# Substitutions in a nanobody against an HPt domain-containing protein

The target is an HPt domain-containing protein from Pseudoalteromonas: MFNPNTIQQLKDDVGVDVLTQLMQVFLTESTKLVEQLTAKSVQQSEIERLAHSLKSCARSYGADQLADIAADIENAAKSSPELAIIESKISLLSEVHKKTLNSLPKLN

The starting nanobody, numbered sequentially along its chain, is: EVQLVESGGGLVQPGRSLTLSCAASGFKISTNVTGWYRQAPGKQRELVAAIIIDKIIYADSVKGRFTISRDNAKNSIYLQMNSLRPEDTALYYCAAFGYFPFLLYWGQGTQVTVSS

Co-folded model of the target and the binder:
Amino acid sequence: MFNPNTIQQLKDDVGVDVLTQLMQVFLTESTKLVEQLTAKSVQQSEIERLAHSLKSCARSYGADQLADIAADIENAAKSSPELAIIESKISLLSEVHKKTLNSLPKLN
Amino acid sequence: EVQLVESGGGLVQPGRSLTLSCAASGFKISTNVTGWYRQAPGKQRELVAAIIIDKIIYADSVKGRFTISRDNAKNSIYLQMNSLRPEDTALYYCAAFGYFPFLLYWGQGTQVTVSS
């Protein structure tokens, strides 16, 4: 779900046509980051960096629920190698990302 | 410090041409969305043209008459305006912004006036 105040500010800043294209860039890049974070091969040393990037990406475009989960993953990776906590947050990530993609706002 | 400096505006007669230039400093235009917006008196600012990755968007009112381009080596963005009409009269702004995070930069604007 997208924050309507963030979306309206982006519309006001760049216009609907540009924002429509920016939302496609967001979908592509957030999917790439989620796939990297959810890969079985993800290196523990990269989780903080990937989660930080996903948080920034999601917050910029108003995907606040996705950004909040990314922030939780980032914080867990910073504070300790508690793999079970990291894995439980990552397992929520795929579901929230799918929900976010399915809730793209109509920009008309 | 990030700066966008527009130039090339002026007073011209209908049917004539102008080229607007925008020199960018403090960032690379090649890694950003870049574009031109305009604001006529009493109207909201509107898109004229933008370059997004490998795609160019034009407002319907300028398609076929205006061409946006950029020169990454000179870190500059251009707007070629042909067949100018009185309704093209506006303050023209150069804009640049990143994708992640979204950071929007505006120039001060250059006035284009099309009248007899």

All structures and binding outcomes here are computed predictions, not laboratory measurements.

1. The first round makes Ala50Phe + Phe100Ile. Binder Ala50 grazes target Val18, while Phe100, in CDR3, lies against target Val25, Phe26, Glu29, Cys57 and Tyr61. The predicted effect is weaker binding, so the starting sequence remains the working design. Phe50 meets Val18, but Ile100 keeps only Glu29 and Cys57. Binder Phe97 loses Val18, suggesting that bulk at position 50 displaces its neighbors.

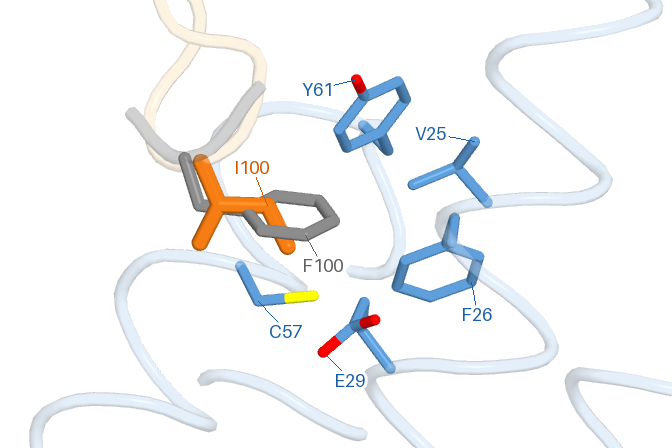
Phe100Ile, with the old side chain gray, the new one orange, and target residues including Glu29 and Cys57 blue. Each close-up shows one of several predicted models, with close polar atoms joined by dashes; only those that persist from model to model count as bonds in the text.

2. Val33Tyr + Ile52Leu changes a CDR1 residue that skims target Leu22 and a CDR2 residue resting on target Val18 and Gln21. Modelled binding persists about unchanged, and the pair is set aside. Tyr33 engages Leu22, but binder Tyr99 loses it and Leu52 leaves Val18, so gains and losses may cancel.

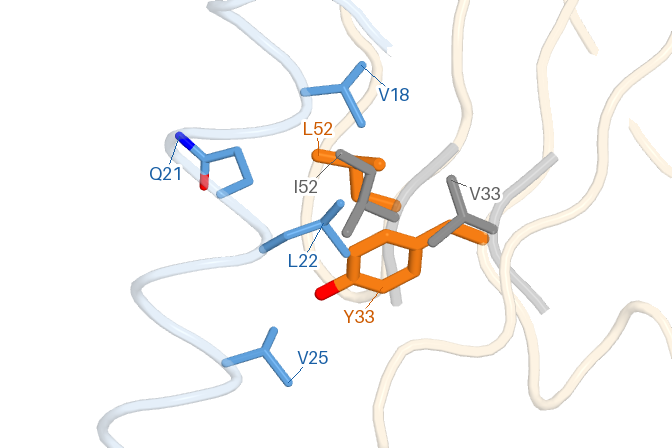
Val33Tyr + Ile52Leu beside target Val18, Gln21 and Leu22.

3. Next comes Ile52Phe + Tyr99Ser + Phe102Tyr. Ile52 touches target Val18 and Gln21. Tyr99 covers target Leu22 and Val25, and Phe102 meets target Leu10, Asp13 and Val14; their backbones hydrogen-bond to target Tyr61 and Ser60, respectively. The binder is expected to grip more loosely than the working design. Phe52 keeps its partners, but Tyr102 loses Asp13 and Val14. Ser99 makes no lasting contact, plausibly because it is too short.

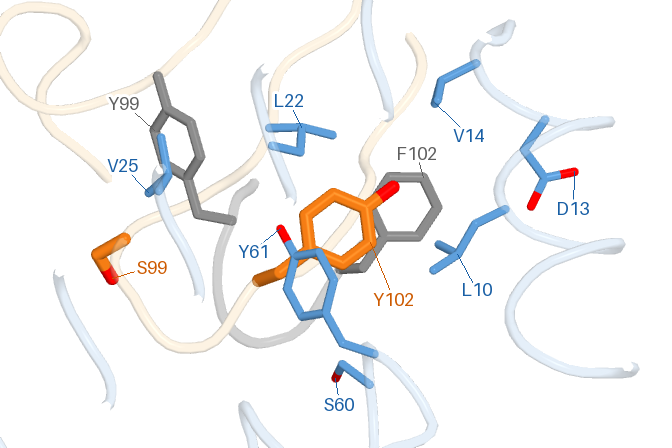
Tyr99Ser + Phe102Tyr near target Leu10, Leu22 and Tyr61.

4. Ile52Glu + Tyr99Arg puts charges where the binder touches target Val18 and Gln21, and Leu22, Val25 and Tyr61, respectively. Against the working design, predicted binding is far weaker. No reliable bound arrangement emerges, so contacts cannot explain the result.

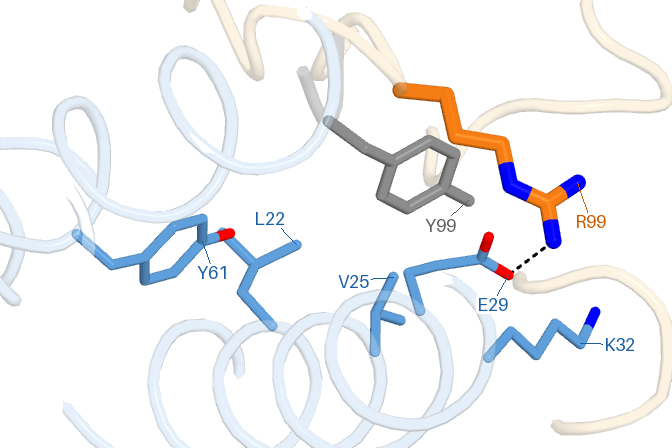
Tyr99Arg with target Leu22, Val25, Glu29 and Lys32.

5. Ile52Asp + Tyr99Ile + Phe102Met alters the residues on target Val18, Leu22 and Leu10, respectively. Computed affinity decreases. Asp52 only brushes target Gln21, Ile99 keeps target Val25 without the backbone bond, and Met102 moves onto target Ser60 and Tyr61. Lost nonpolar contact may contribute, since aspartate is a poor partner for valine.

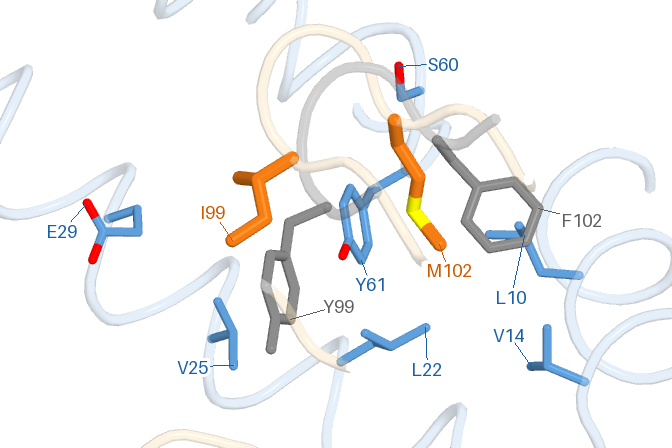
Tyr99Ile + Phe102Met beside target Val25, Ser60 and Tyr61.

6. Ile53Gln + Phe97Ile replaces a residue on target Val25 and a ring spanning target Val14, Val18 and Leu22. Predicted affinity rises, and this becomes the working design. Gln53 scarcely reaches Val25 and Ile97 keeps only Val14, but binder Phe102 gains target Leu22 and Tyr61. The change at 97 may let CDR3 settle differently, although neither substitution is tested alone.

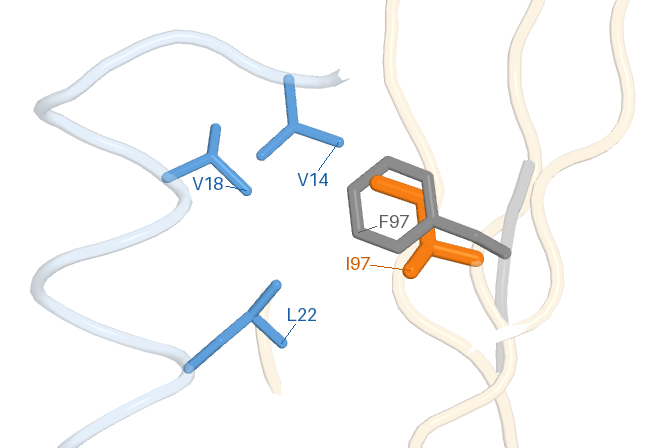
Phe97Ile with target Val14, Val18 and Leu22.

7. In Ile97Leu + Phe102Leu, both outgoing residues touch target Val14, and Phe102 also meets target Leu10, Leu22, Ser60 and Tyr61. The expected effect is weaker binding. Both leucines reach Leu22 and neither holds Val14, which may account for the decline.

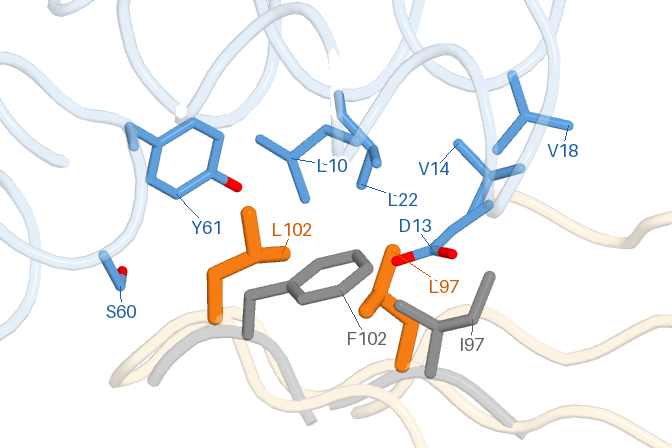
Ile97Leu + Phe102Leu near target Leu10, Val14 and Leu22.

8. Ile57Leu + Tyr99Arg + Phe102Tyr changes residues on target Asp17, Val25 and Leu10, respectively. Predicted binding stays about the same, and the variant is not kept. Leu57 adds target Val18, and Tyr102 hydrogen-bonds to target Asp13. Arg99 preserves tyrosine's contacts and backbone bond, probably because its long aliphatic stem can stand in for the ring.

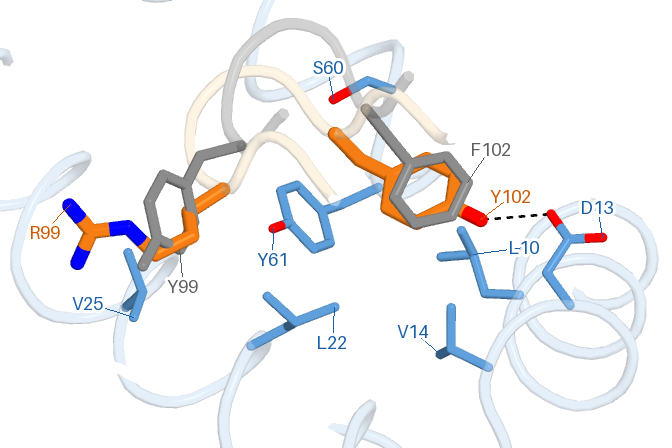
Tyr99Arg + Phe102Tyr beside target Asp13, Leu22 and Val25.

9. Ala50Leu + Phe102Ile enlarges the residue grazing target Val18 and replaces the ring among target Leu10, Val14, Leu22 and Tyr61. The modelled grip is looser than the working design's. Leu50 presses on Val18, Ile102 keeps only Leu10 and Tyr61, and binder Tyr37 loses its packing against Val14. Crowding at position 50 is again a possible cause.

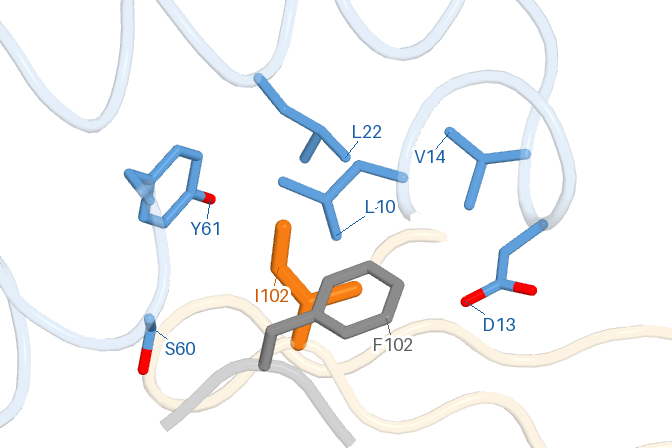
Phe102Ile with target Leu10, Val14 and Tyr61.

10. Tyr99His + Phe100Leu + Phe102Ser replaces the CDR3 rings that cover target Leu10, Leu22, Val25 and Tyr61. Relative to the working design, computed binding is far weaker. His99 and Ser102 have no stable partners, and Leu100 sits on target Ser56 and Cys57. The more polar residues probably leave the target's hydrophobic patch uncovered.

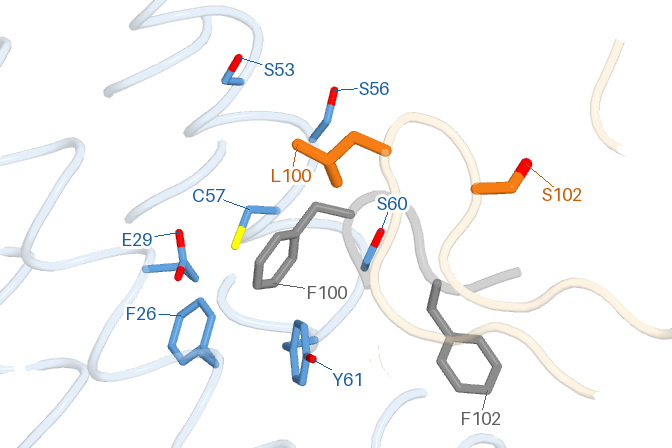
Phe100Leu + Phe102Ser near target Ser56, Cys57 and Tyr61.

11. Tyr99Met + Phe100Ala + Pro101Ser changes the rings around target Val25 and Tyr61 and a proline skimming target Ser56 and Ser60. Predicted affinity decreases. Met99 holds only Val25, Ala100 and Ser101 disengage, and binder Phe102 loses its backbone bond to Ser60. Without proline's rigidity, the loop may be less well ordered.

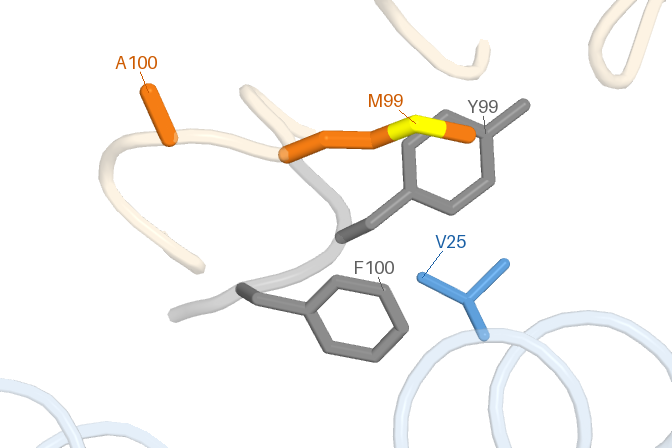
Tyr99Met + Phe100Ala at target Val25, with the old binder overlaid on the new pose.

12. Ile52Val + Phe102Tyr shortens the residue on target Val18 and Gln21 and adds a hydroxyl to the ring beside target Leu10 and Val14. Expected affinity stays level, and the working design stands. Val52 gives up Val18, which binder Ile57 picks up. Tyr102 again bonds to target Asp13, perhaps only repaying the cost of displacing water.

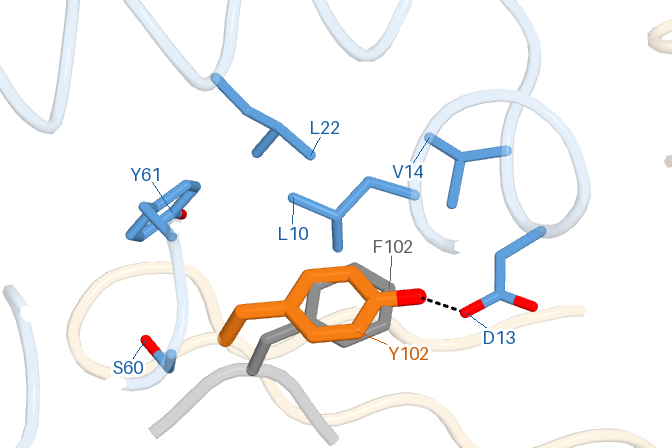
Phe102Tyr beside target Leu10, Asp13 and Val14.

13. Lys55Leu + Phe100Trp alters a lysine just reaching target Gln21 and the ring on target Val25, Phe26, Glu29, Cys57 and Tyr61. Binding is predicted to be neither stronger nor weaker, and the pair is dropped. Leu55 rests on Gln21 and Trp100 trades Phe26 for target Ser56. Binder Phe102 loses target Leu22 and Tyr61, possibly offsetting any gain.

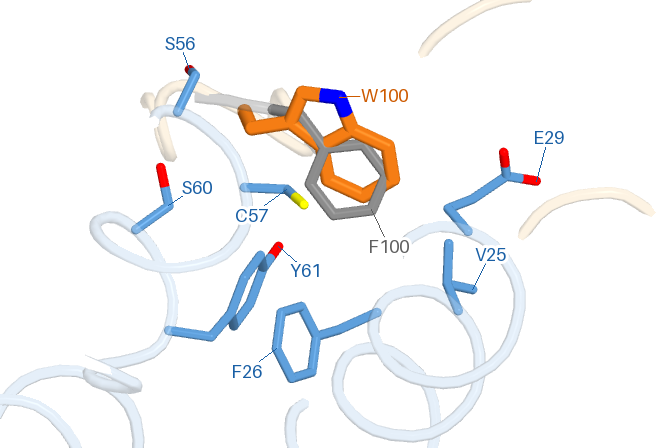
Phe100Trp with target Phe26, Ser56 and Cys57.

14. Ile52Asp + Phe102Leu + Leu104Tyr changes residues on target Val18, Leu10 and Asp13, respectively. Modelled binding deteriorates. Asp52 hydrogen-bonds to target Gln21 and Tyr104 to Asp13, but Asp52 leaves Val18, and Leu102 lacks the contact with target Val14 and the bond to Ser60. The new polar bonds apparently do not cover these losses.

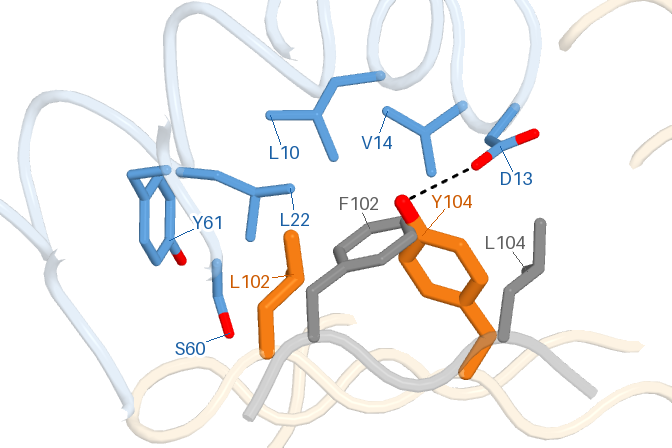
Phe102Leu + Leu104Tyr near target Asp13, Val14 and Ser60.

15. In Gln53Leu + Ile57Arg + Ile97Phe, the outgoing residues graze target Val25, touch target Asp17 and touch target Val14, respectively. The binder is expected to grip far more loosely. Arg57 forms a salt bridge with Asp17, but the binder shifts, and its Tyr99 loses target Leu22, Val25 and Tyr61. Phe97 reaches Leu22 and may help push the loop out of place.

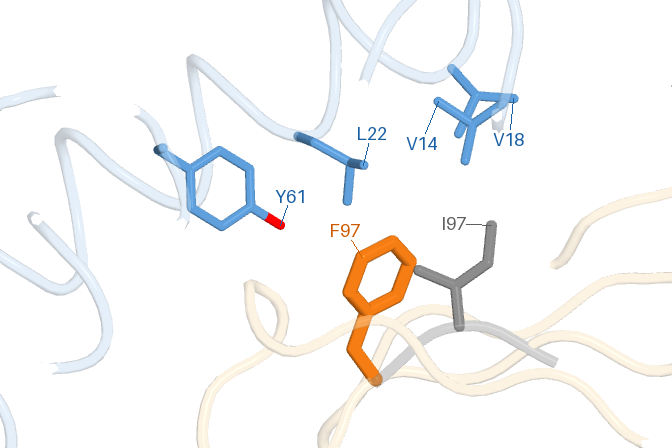
Ile97Phe beside target Val14, Leu22 and Tyr61.

16. Val33Ala + Phe102Ile trims a residue skimming target Leu22 and replaces the ring among target Leu10, Val14, Leu22 and Tyr61. Predicted binding is stronger, and both substitutions enter the working design. Ala33 makes no lasting contact. Ile102 releases Val14 but keeps the rest, including the backbone bond to target Ser60, while binder Arg45 gains a bond to the backbone of target Asp13. Isoleucine therefore seems to fit here, which casts suspicion on Leu50 in round 9.

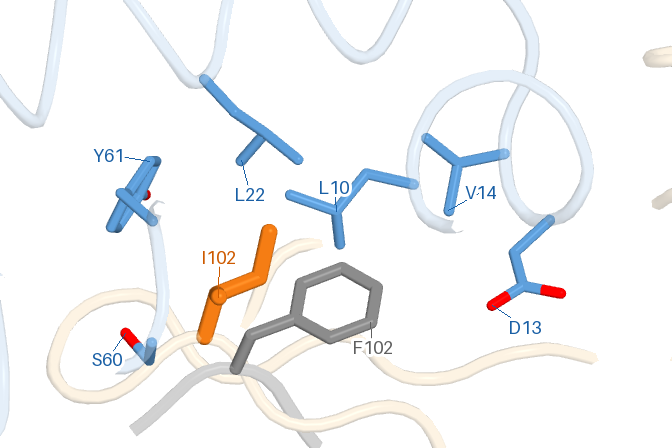
Phe102Ile with target Leu10, Leu22, Ser60 and Tyr61.

17. Ile52Leu + Ile57Leu + Ile102Val changes the CDR2 isoleucines around target Val18 and the one on target Leu10, Leu22, Ser60 and Tyr61. Computed affinity decreases sharply. The leucines stay in contact, but Val102 loses Leu22 and the Ser60 bond, suggesting that valine is too short to seat the loop.

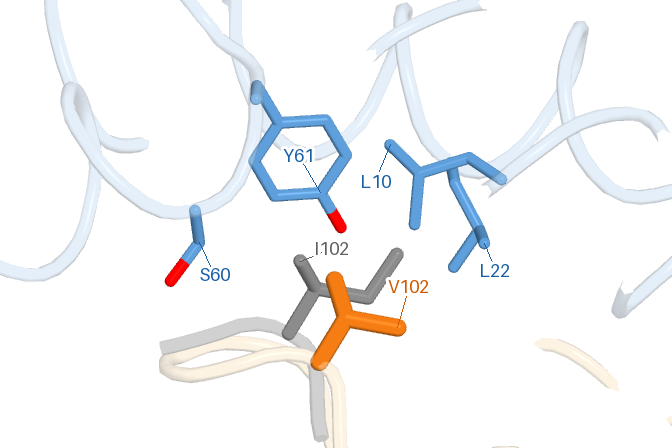
Ile102Val near target Leu10, Leu22, Ser60 and Tyr61.

18. In Ile52Val + Gln53Glu + Phe100Ser, the outgoing residues touch target Val18 and Gln21, then Val25, then Phe26, Glu29 and Cys57. Predicted affinity rises, and the variant becomes the working design. Val52 keeps Gln21, Glu53 keeps Val25, and Ser100 keeps Glu29 and Cys57. These contacts do not explain the gain, but a ring at 100 is evidently dispensable here.

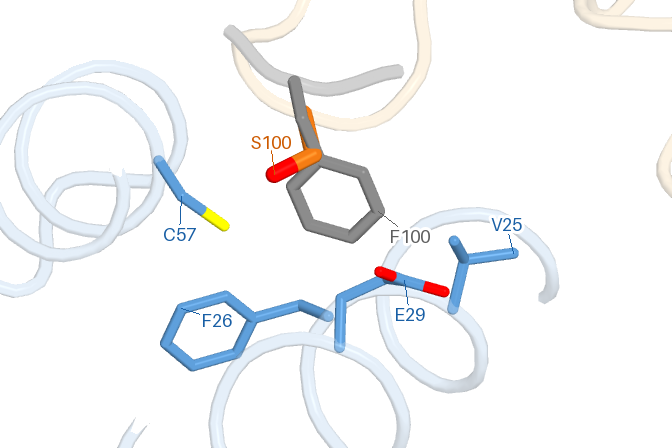
Phe100Ser beside target Phe26, Glu29 and Cys57.

19. Ile57His + Ile97Phe + Ile102Val replaces isoleucines on target Asp17, Val18 and Gln21, on Val14 and Leu22, and on Leu10 and Tyr61. The predicted effect is far weaker binding. His57 retains only Gln21, Phe97 keeps its partners, and Val102 loses steady contact. Valine again looks too small, though the other substitutions may share the blame.

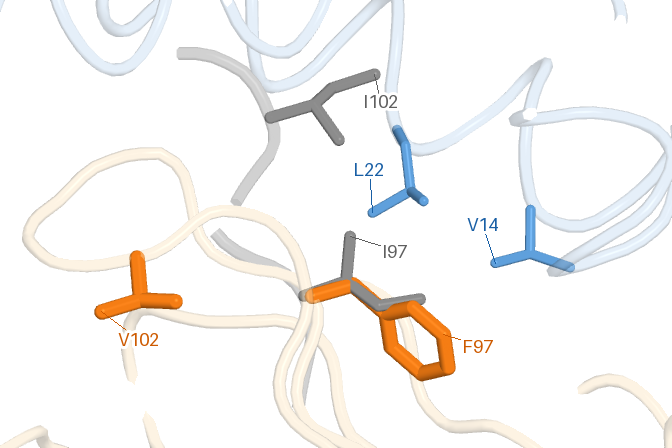
Ile97Phe + Ile102Val at target Val14 and Leu22, with the old binder overlaid on the new pose.

The best design comes from round 18 and is predicted to bind far better than the start. It carries Val33Ala + Ile52Val + Ile53Glu + Phe97Ile + Phe100Ser + Phe102Ile: EVQLVESGGGLVQPGRSLTLSCAASGFKISTNATGWYRQAPGKQRELVAAIVEDKIIYADSVKGRFTISRDNAKNSIYLQMNSLRPEDTALYYCAAIGYSPILLYWGQGTQVTVSS

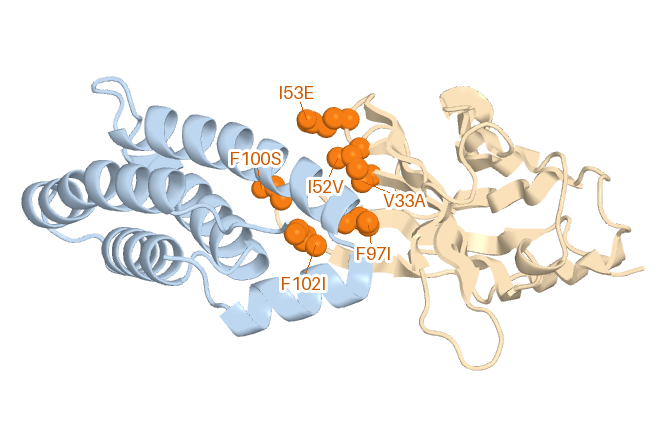
The final complex, with the target pale blue, the binder pale orange, and side chains that differ from the start as orange spheres.

The predictions favor a binder that covers the target's helices with closely fitting nonpolar side chains. In CDR3, that means isoleucine at 97 against target Val14 and Leu22, isoleucine at 102 against target Leu10 and Tyr61, and tyrosine, or possibly arginine, at 99 across target Leu22 and Val25. Backbone bonds from 99 and 102 hold target Tyr61 and Ser60. Binder Tyr37, Arg45 and Leu104 secure target Asp13 and Val14, while binder Leu47 and Ile57 cover target Val18. Positions 53 and 100 can be polar.

The predictions disfavor bulk at binder position 50, acids at 52, phenylalanine at 97, valine or serine at 102, and changes that break the backbone bond at 99, although each lesson is inferred from combined substitutions. An added hydrogen bond or salt bridge does not appear to make up for lost packing.